# Mutating a minibinder against a Rhizobium DUF6894 family protein

The target was a DUF6894 family protein from Rhizobium.

Target sequence: MLVHFTFNDGNGVQQDGTQSFEDVTAAKREALSALAQSLQEDLRSSGEILGSVAGLDESGQPLFSVTMRVMIDDVSPEKVGQSSP

Starting minibinder: PFRLTLTGDAYELTAAEPMRVTVEIVIRDADGSILAIRLTAEGDTLTLSIDARRRDAAKESGERFDAAFARLRPGERVVLVDPDGREIVERRPQ

All structures and effects on binding described here were computed by a prediction model, not measured in the lab.

## Trial 1: V21L

Val21, in the binder's first strand, only grazed the target's Val70 and Met71. Lengthening it to leucine was predicted to leave binding about the same. Leu21 reached the target's Ile72, but the added hydrophobic contact brought no clear benefit, and the starting sequence remained the working design.

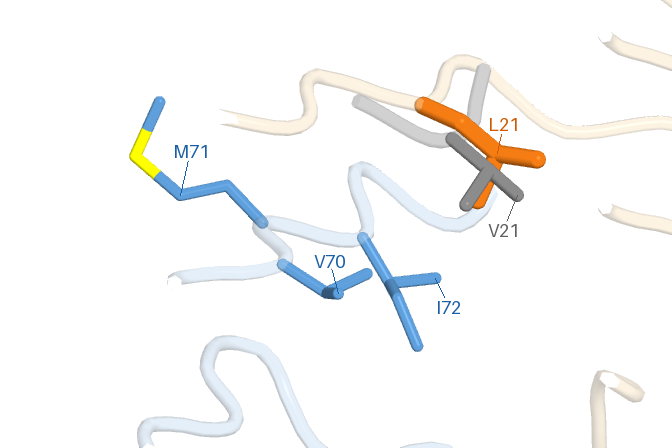
V21L beside the target's Val70, Met71 and Ile72, with the old side chain in gray, the new one in orange and target residues in blue. These views use one predicted model apiece and draw its polar contacts as dashes; the discussion ignores those that don't recur across predictions.

## Trial 2: I27V

Farther along that strand, the binder's Ile27 rested against the target's Lys28 and Val66. Trimming it to valine made little difference to predicted binding, and the mutation was not kept. Val27 lost Lys28 but held on to Val66, suggesting that a smaller branched hydrophobic side chain was enough here.

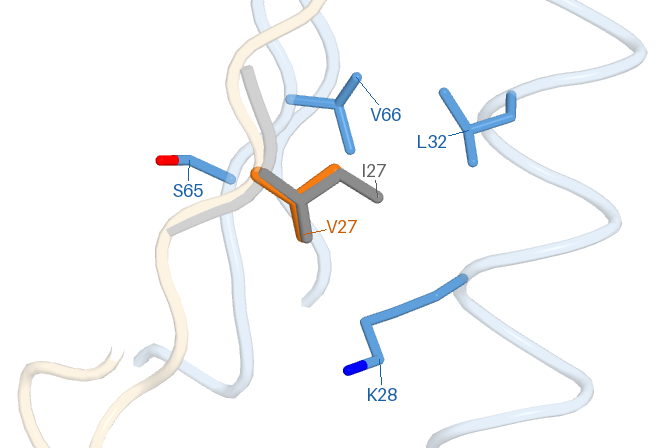
I27V with the target's Lys28, Leu32, Ser65 and Val66.

## Trial 3: R28S

The binder's Arg28 formed a backbone hydrogen bond with the target's Ser65. With serine in its place, predicted binding was essentially unchanged, so the working design kept arginine. Ser28 made the same bond, which probably explains the tolerance: pairing between strands uses main-chain atoms that both residues share.

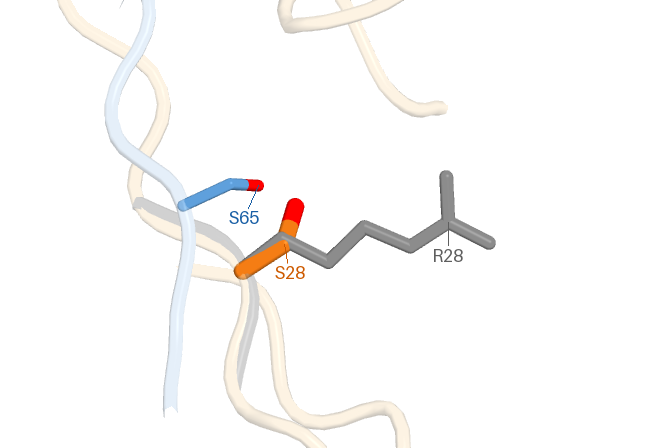
R28S opposite the target's Ser65.

## Trial 4: I25Q

Ile25 of the binder lay against Leu32, on a target helix, and Met68, on a target strand. Replacing it with glutamine was predicted to weaken binding greatly, and the mutation was rejected. The model could no longer place the binder with confidence, so there were no reliable new contacts to read. A polar amide was probably a poor match for this greasy spot, where it would give up water without finding hydrogen-bond partners.

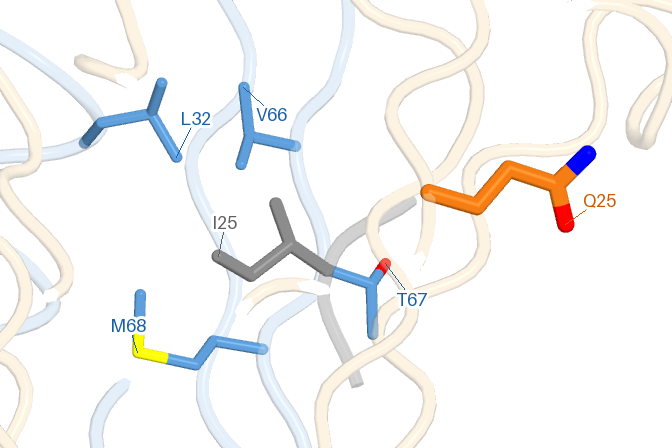
I25Q laid onto the earlier design's pose, near the target's Leu32, Val66, Thr67 and Met68.

## Trial 5: L6M

Leu6, in a loop near the binder's N terminus, touched Ser33 on the target helix. Methionine here was predicted to bind about as well and was not adopted. Met6 lay against the target's Leu32 and Ala36 and hydrogen-bonded to Ser33 through its backbone. Elsewhere, the binder's Pro18 paired with the target's Val75, and its Arg20 formed a salt bridge with Asp73. These additions brought no clear gain, perhaps because one flexible hydrophobic residue served as well as another.

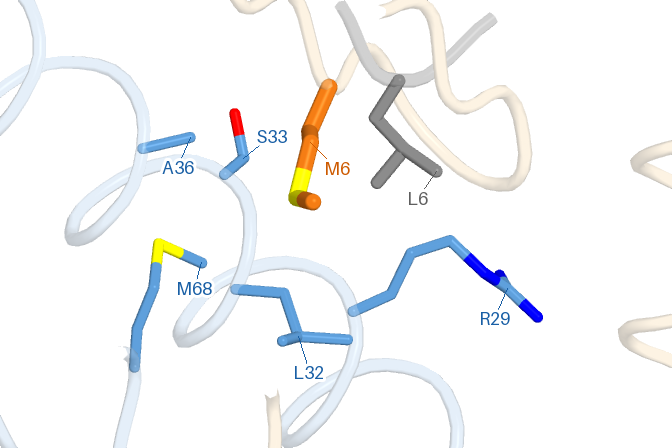
L6M among the target's Arg29, Leu32, Ser33, Ala36 and Met68.

## Trial 6: P18L + M19A + R28Y

The binder's Pro18 brushed the target's Val75, Met19 lightly touched Ile72, Asp73 and Val75, and Arg28 paired with Ser65. Changing all three was predicted to weaken binding severely, and the working design stayed as it was. No trustworthy pose emerged. The old contacts did not explain so large a loss, and no single mutation could be blamed.

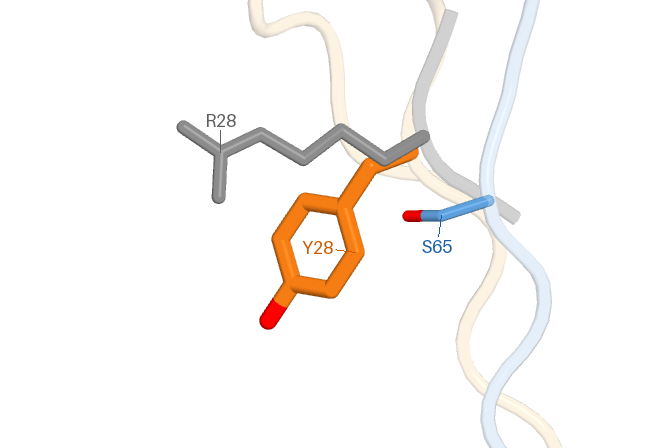
R28Y, one mutation of this trial, with the target's Ser65.

## Trial 7: R20K

Arg20, in the binder's first strand, was hydrogen-bonded backbone to backbone with the target's Asp73. A swap to lysine had no appreciable effect on predicted binding and was not carried forward. Lys20 preserved both that bond and the positive charge, which likely made the two interchangeable.

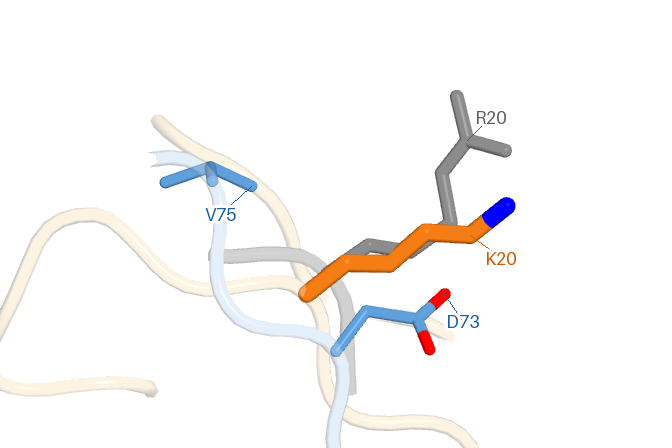
R20K near the target's Asp73 and Val75.

## Trial 8: E24M + I25T + A30L

The binder's Glu24 met the target's Arg69 through both a backbone bond and a salt bridge, and also leaned on Met71. Ile25 covered Leu32 and Met68, while Ala30 paired with and nestled against Leu63. The triple mutation was predicted to weaken binding sharply and was discarded.

Again the binder had no dependable placement. A more polar residue at position 25 was a plausible cause, given the glutamine result, but losing the salt bridge or adding bulk at position 30 could also have contributed.

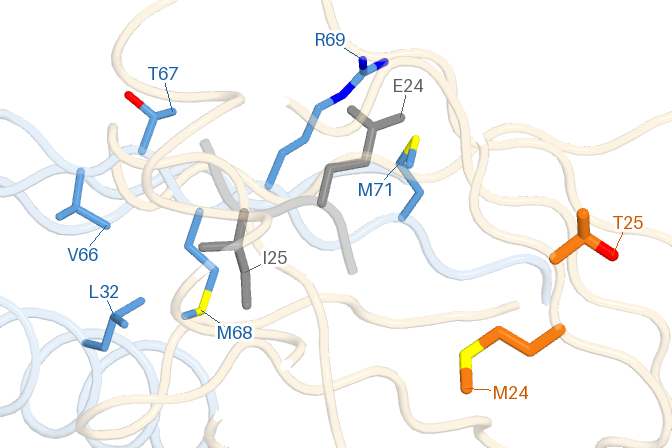
E24M and I25T laid onto the earlier design's pose, with target residues including Leu32, Met68, Arg69 and Met71.

## Trial 9: F2W + P18G + M19Q

Phe2, in the binder's N-terminal loop, sat against the target's Val70 and Ile72. Pro18 and Met19 made only glancing contact with the far end of that target strand, around Ile72 to Val75. Together, these mutations were predicted to strengthen binding, and the variant became the working design.

Trp2 kept the old contacts and extended to the target's Leu39 and Gln40. Gly18 made backbone bonds with Val75 and Ser76, while Gln19 lay on Ile72 and hydrogen-bonded to the backbone of Ser45. Nearby, the binder's Arg20 gained a salt bridge with Asp73 and contact with Val75, and its Val21 settled on Ile72. Glycine is flexible and has the backbone NH that proline lacks, so it may have helped extend the strand pairing, though the three mutations could not be credited separately.

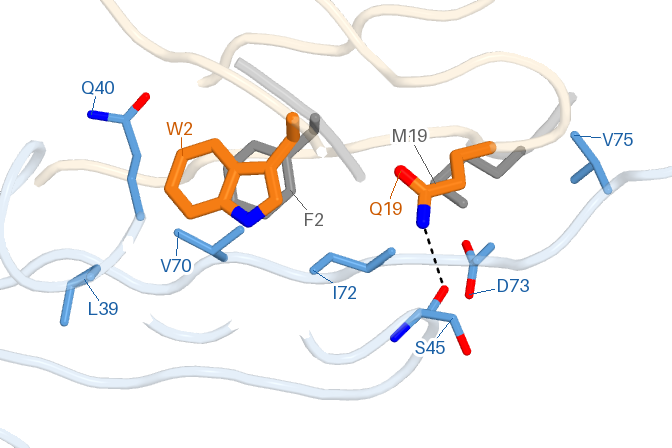
F2W and M19Q with target residues including Leu39, Gln40, Ser45, Val70 and Ile72.

## Trial 10: R20K

In the new working design, the binder's Arg20 had a salt bridge to the target's Asp73 and contact with Val75, besides its backbone bond. Lysine was once more predicted to leave binding much as it was, and arginine stayed. Lys20 retained only the backbone bond to Asp73, implying that arginine's side-chain contacts added little.

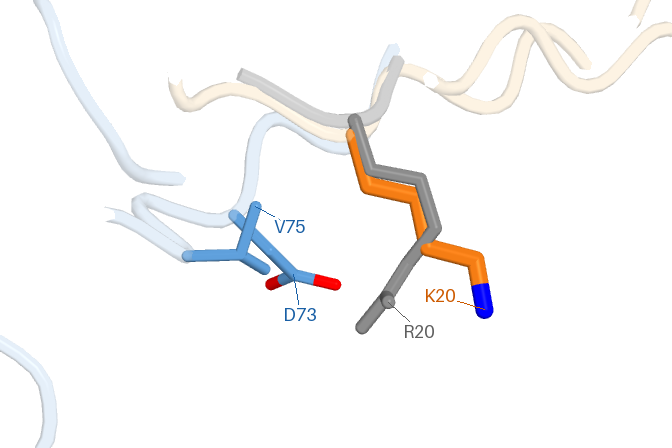
R20K in the updated working design, beside the target's Asp73 and Val75.

## Trial 11: L4K + E24F + E42M

The binder's Leu4 lay against the target's Ala36 and Met68, with a backbone hydrogen bond to Gln40. Glu24 engaged Arg69 and Met71, and Glu42, in the binder's second strand, skimmed Val75. This combination was predicted to weaken binding by a wide margin and was dropped.

Lys4 managed only a faint touch on the target's Gln37. Phe24 kept the backbone bond but lost the salt bridge and the Met71 contact, while Met42 rested on Val75. The binder's Trp2 and Leu6 lost some packing, although its Tyr11 and Ile50 found new contacts on the helix. Putting a charge on a hydrophobic patch and removing Arg69's partner were both plausible costs.

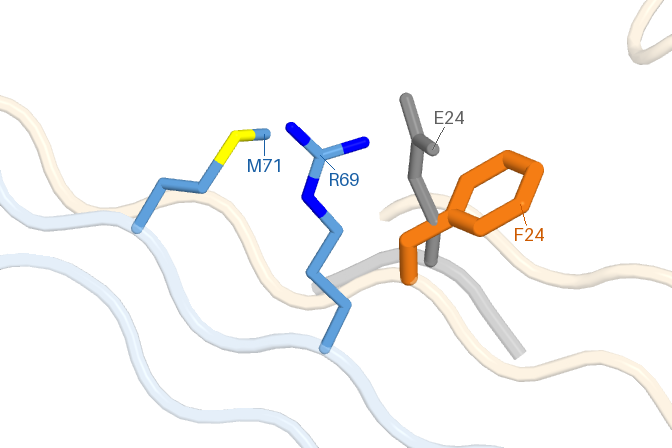
E24F, one mutation of this trial, with the target's Arg69 and Met71.

## Trial 12: R3E + L4K + R28K

The binder's Arg3 barely reached the target's Gln40, Leu4 contacted Ala36, Met68 and Gln40, and Arg28 paired with Ser65. Weaker binding was predicted for this set, so it was not kept. Neither Glu3 nor Lys4 held a steady contact with the target, whereas Lys28 preserved the backbone bond. Both variants containing L4K had fared poorly, which cast suspicion on it without isolating it.

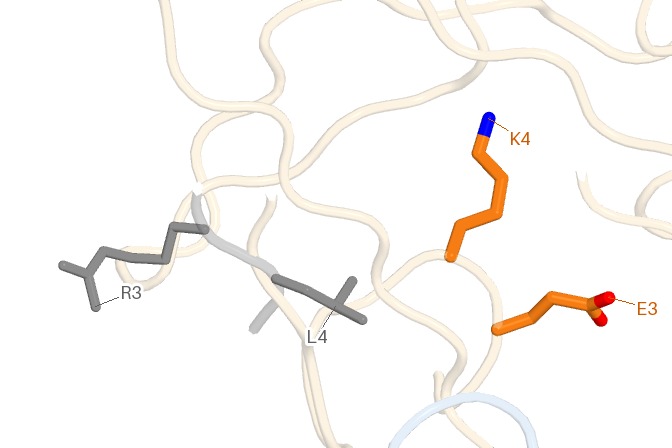
L4K and R3E, with the old binder laid onto the new pose and no target residue close enough to be drawn.

## Trial 13: W2A

The binder's Trp2 spanned the target's Leu39, Gln40, Val70 and Ile72. Cutting it back to alanine was predicted to strengthen binding, and this variant took over as the working design.

Ala2 made no persistent target contact. The binder also lost the contacts of Leu4 with Met68, Tyr11 with Leu32 and Gln19 with Ser45. Its Asp29 now lay against the target's Lys28, and its Arg55 came near that same lysine despite their like charges. The contacts did not readily explain the improvement. The bulky ring may have constrained how the binder sat, and it was evidently not needed to hold on to the earlier gain.

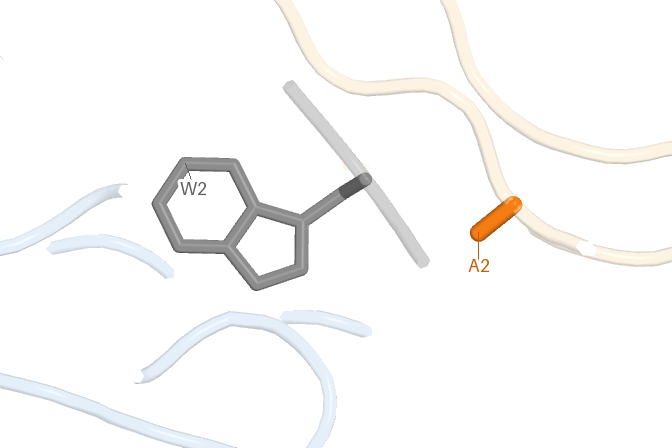
W2A, with the old binder laid onto the new pose and no target residue near enough to be drawn.

## Trial 14: L6Q + V21L + P93R

The binder's Leu6 now rested on the target's Ala36 and Val21 on Ile72, while Pro93 had no steady target contact. Mutating the three was predicted to weaken binding substantially, and the working design was retained.

Gln6 touched and hydrogen-bonded to the target's Ser33, Leu21 only brushed its neighbors, and Arg93 found no stable partner. Among other shifts, the binder lost the bond from Leu4 to Gln40 and the contact of Gln19 with Ile72. Since V21L had been harmless in the starting design, the polar residue at position 6 was a reasonable suspect.

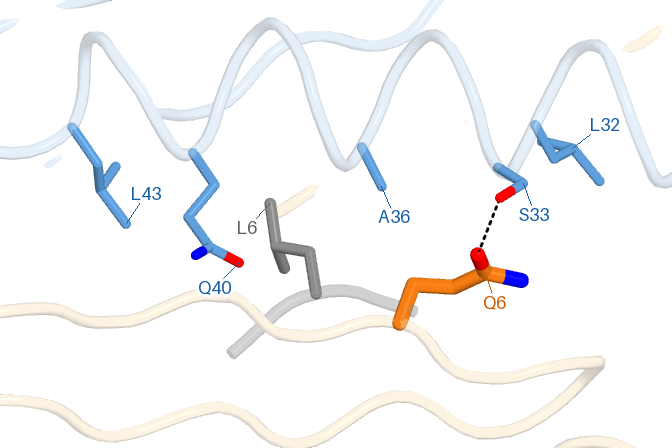
L6Q, one mutation of this trial, with the target's Leu32, Ser33, Ala36, Gln40 and Leu43.

## Trial 15: E63R

Glu63, in the binder's first helix, had no lasting contact with the target. Reversing its charge was predicted to weaken binding, and glutamate was kept. Arg63 came close to the target's Arg29, and the binder's Asp29 lost its packing against Lys28. Repulsion from this positive patch was a likely reason, showing how charge can matter even at a position with no direct contact.

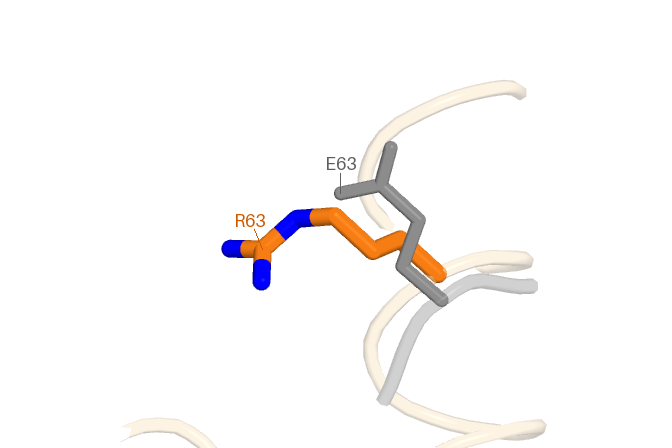
E63R, with no target residue close enough to be drawn.

## Trial 16: L6M + R20E + R28D

The binder's Leu6 touched the target's Ala36, Arg20 paired with Asp73 and lay on Val75, and Arg28 paired with Ser65. A large weakening of binding was predicted for the three mutations, which were set aside.

Met6 contacted Leu32, Ser33 and Ala36, as it had when tolerated alone. Glu20 and Asp28 kept their backbone bonds, but Glu20 placed a negative charge beside the target's Asp73. That repulsion may have been costly, although aspartate at position 28, a residue poorly suited to strands, could have shared the blame.

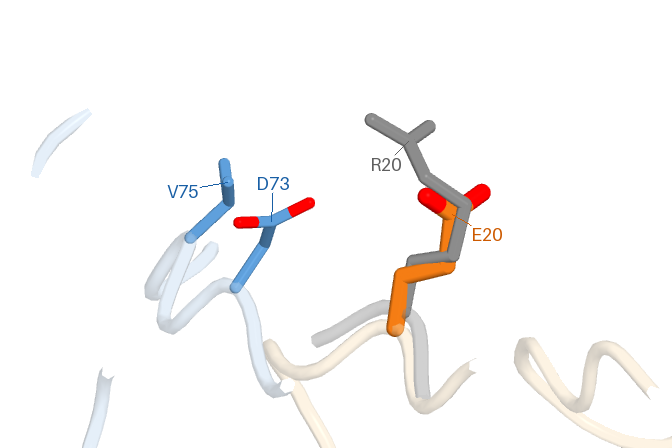
R20E, one mutation of this trial, near the target's Asp73 and Val75.

## Trial 17: L6Q

This time the binder's Leu6, resting on the target's Ala36, was changed to glutamine alone. The mutation was predicted to weaken binding greatly and was rejected.

Gln6 again touched and hydrogen-bonded to Ser33. The binder's Tyr11 moved onto Ala36, while Gln19 lost its packing on Ile72 and Asp29 its packing on Lys28. L6Q alone was therefore enough for a loss like that in trial 14. With leucine and methionine both tolerated, the likely lesson was that a side-chain hydrogen bond could not replace hydrophobic cover on this helix.

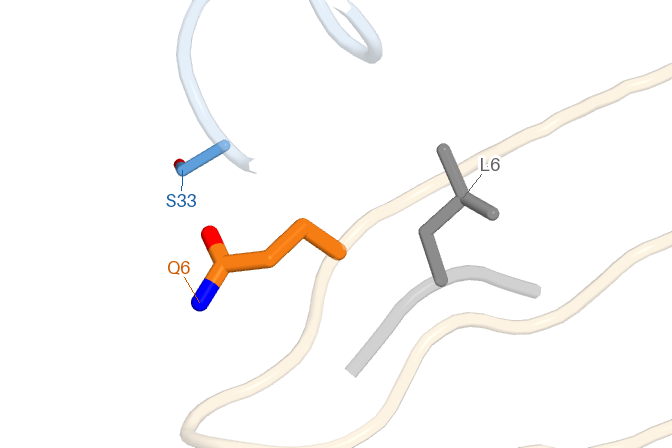
L6Q near the target's Ser33, with the old binder laid onto the new pose.

## The final design

The best design came from trial 13 and differed from the start by F2A + P18G + M19Q. It was predicted to bind far more strongly than the starting design, with a confidently modelled interface.

Final sequence: PARLTLTGDAYELTAAEGQRVTVEIVIRDADGSILAIRLTAEGDTLTLSIDARRRDAAKESGERFDAAFARLRPGERVVLVDPDGREIVERRPQ

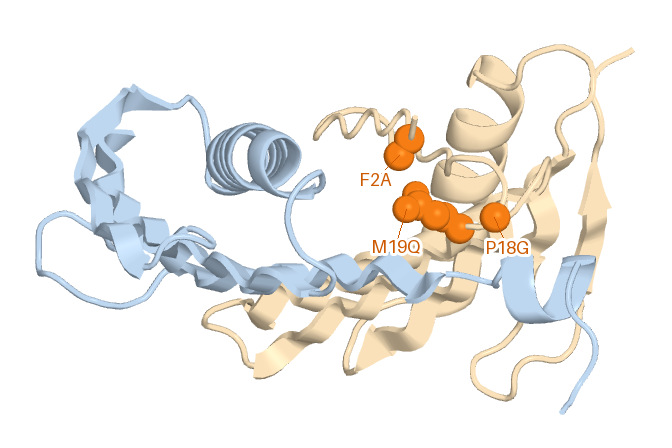
The final complex, with the target in pale blue, the binder in pale orange and the side chains that differ from the start as orange spheres.

## What this target wants from a binder

The predictions favored a binder strand that paired with the target's strand edge, using the backbones of binder residues 18, 20, 22, 24, 26, 28 and 30 against target residues from Val75 back to Leu63. Glycine at 18 and glutamine at 19 were favored as a pair, though they were never tested apart.

Between the paired positions, the binder's Val21, Val23, Ile25 and Ile27 covered the target's Ile72, Val70, Met68 and Val66. Small changes in hydrophobic size were tolerated at 21 and 27, but glutamine at 25 was strongly disfavored. In the binder's N-terminal loop, the predictions favored leucine or methionine over glutamine at 6, alanine over tryptophan at 2 and, less certainly, leucine over lysine at 4.

The favored designs also matched the target's charges, with binder Glu24 against Arg69, binder Asp29 against Lys28, and arginine or lysine at 20 near Asp73. The changes to avoid were polar side chains on the hydrophobic patches, a positive charge at binder position 63 near the target's Arg29 and, probably, a negative charge facing Asp73.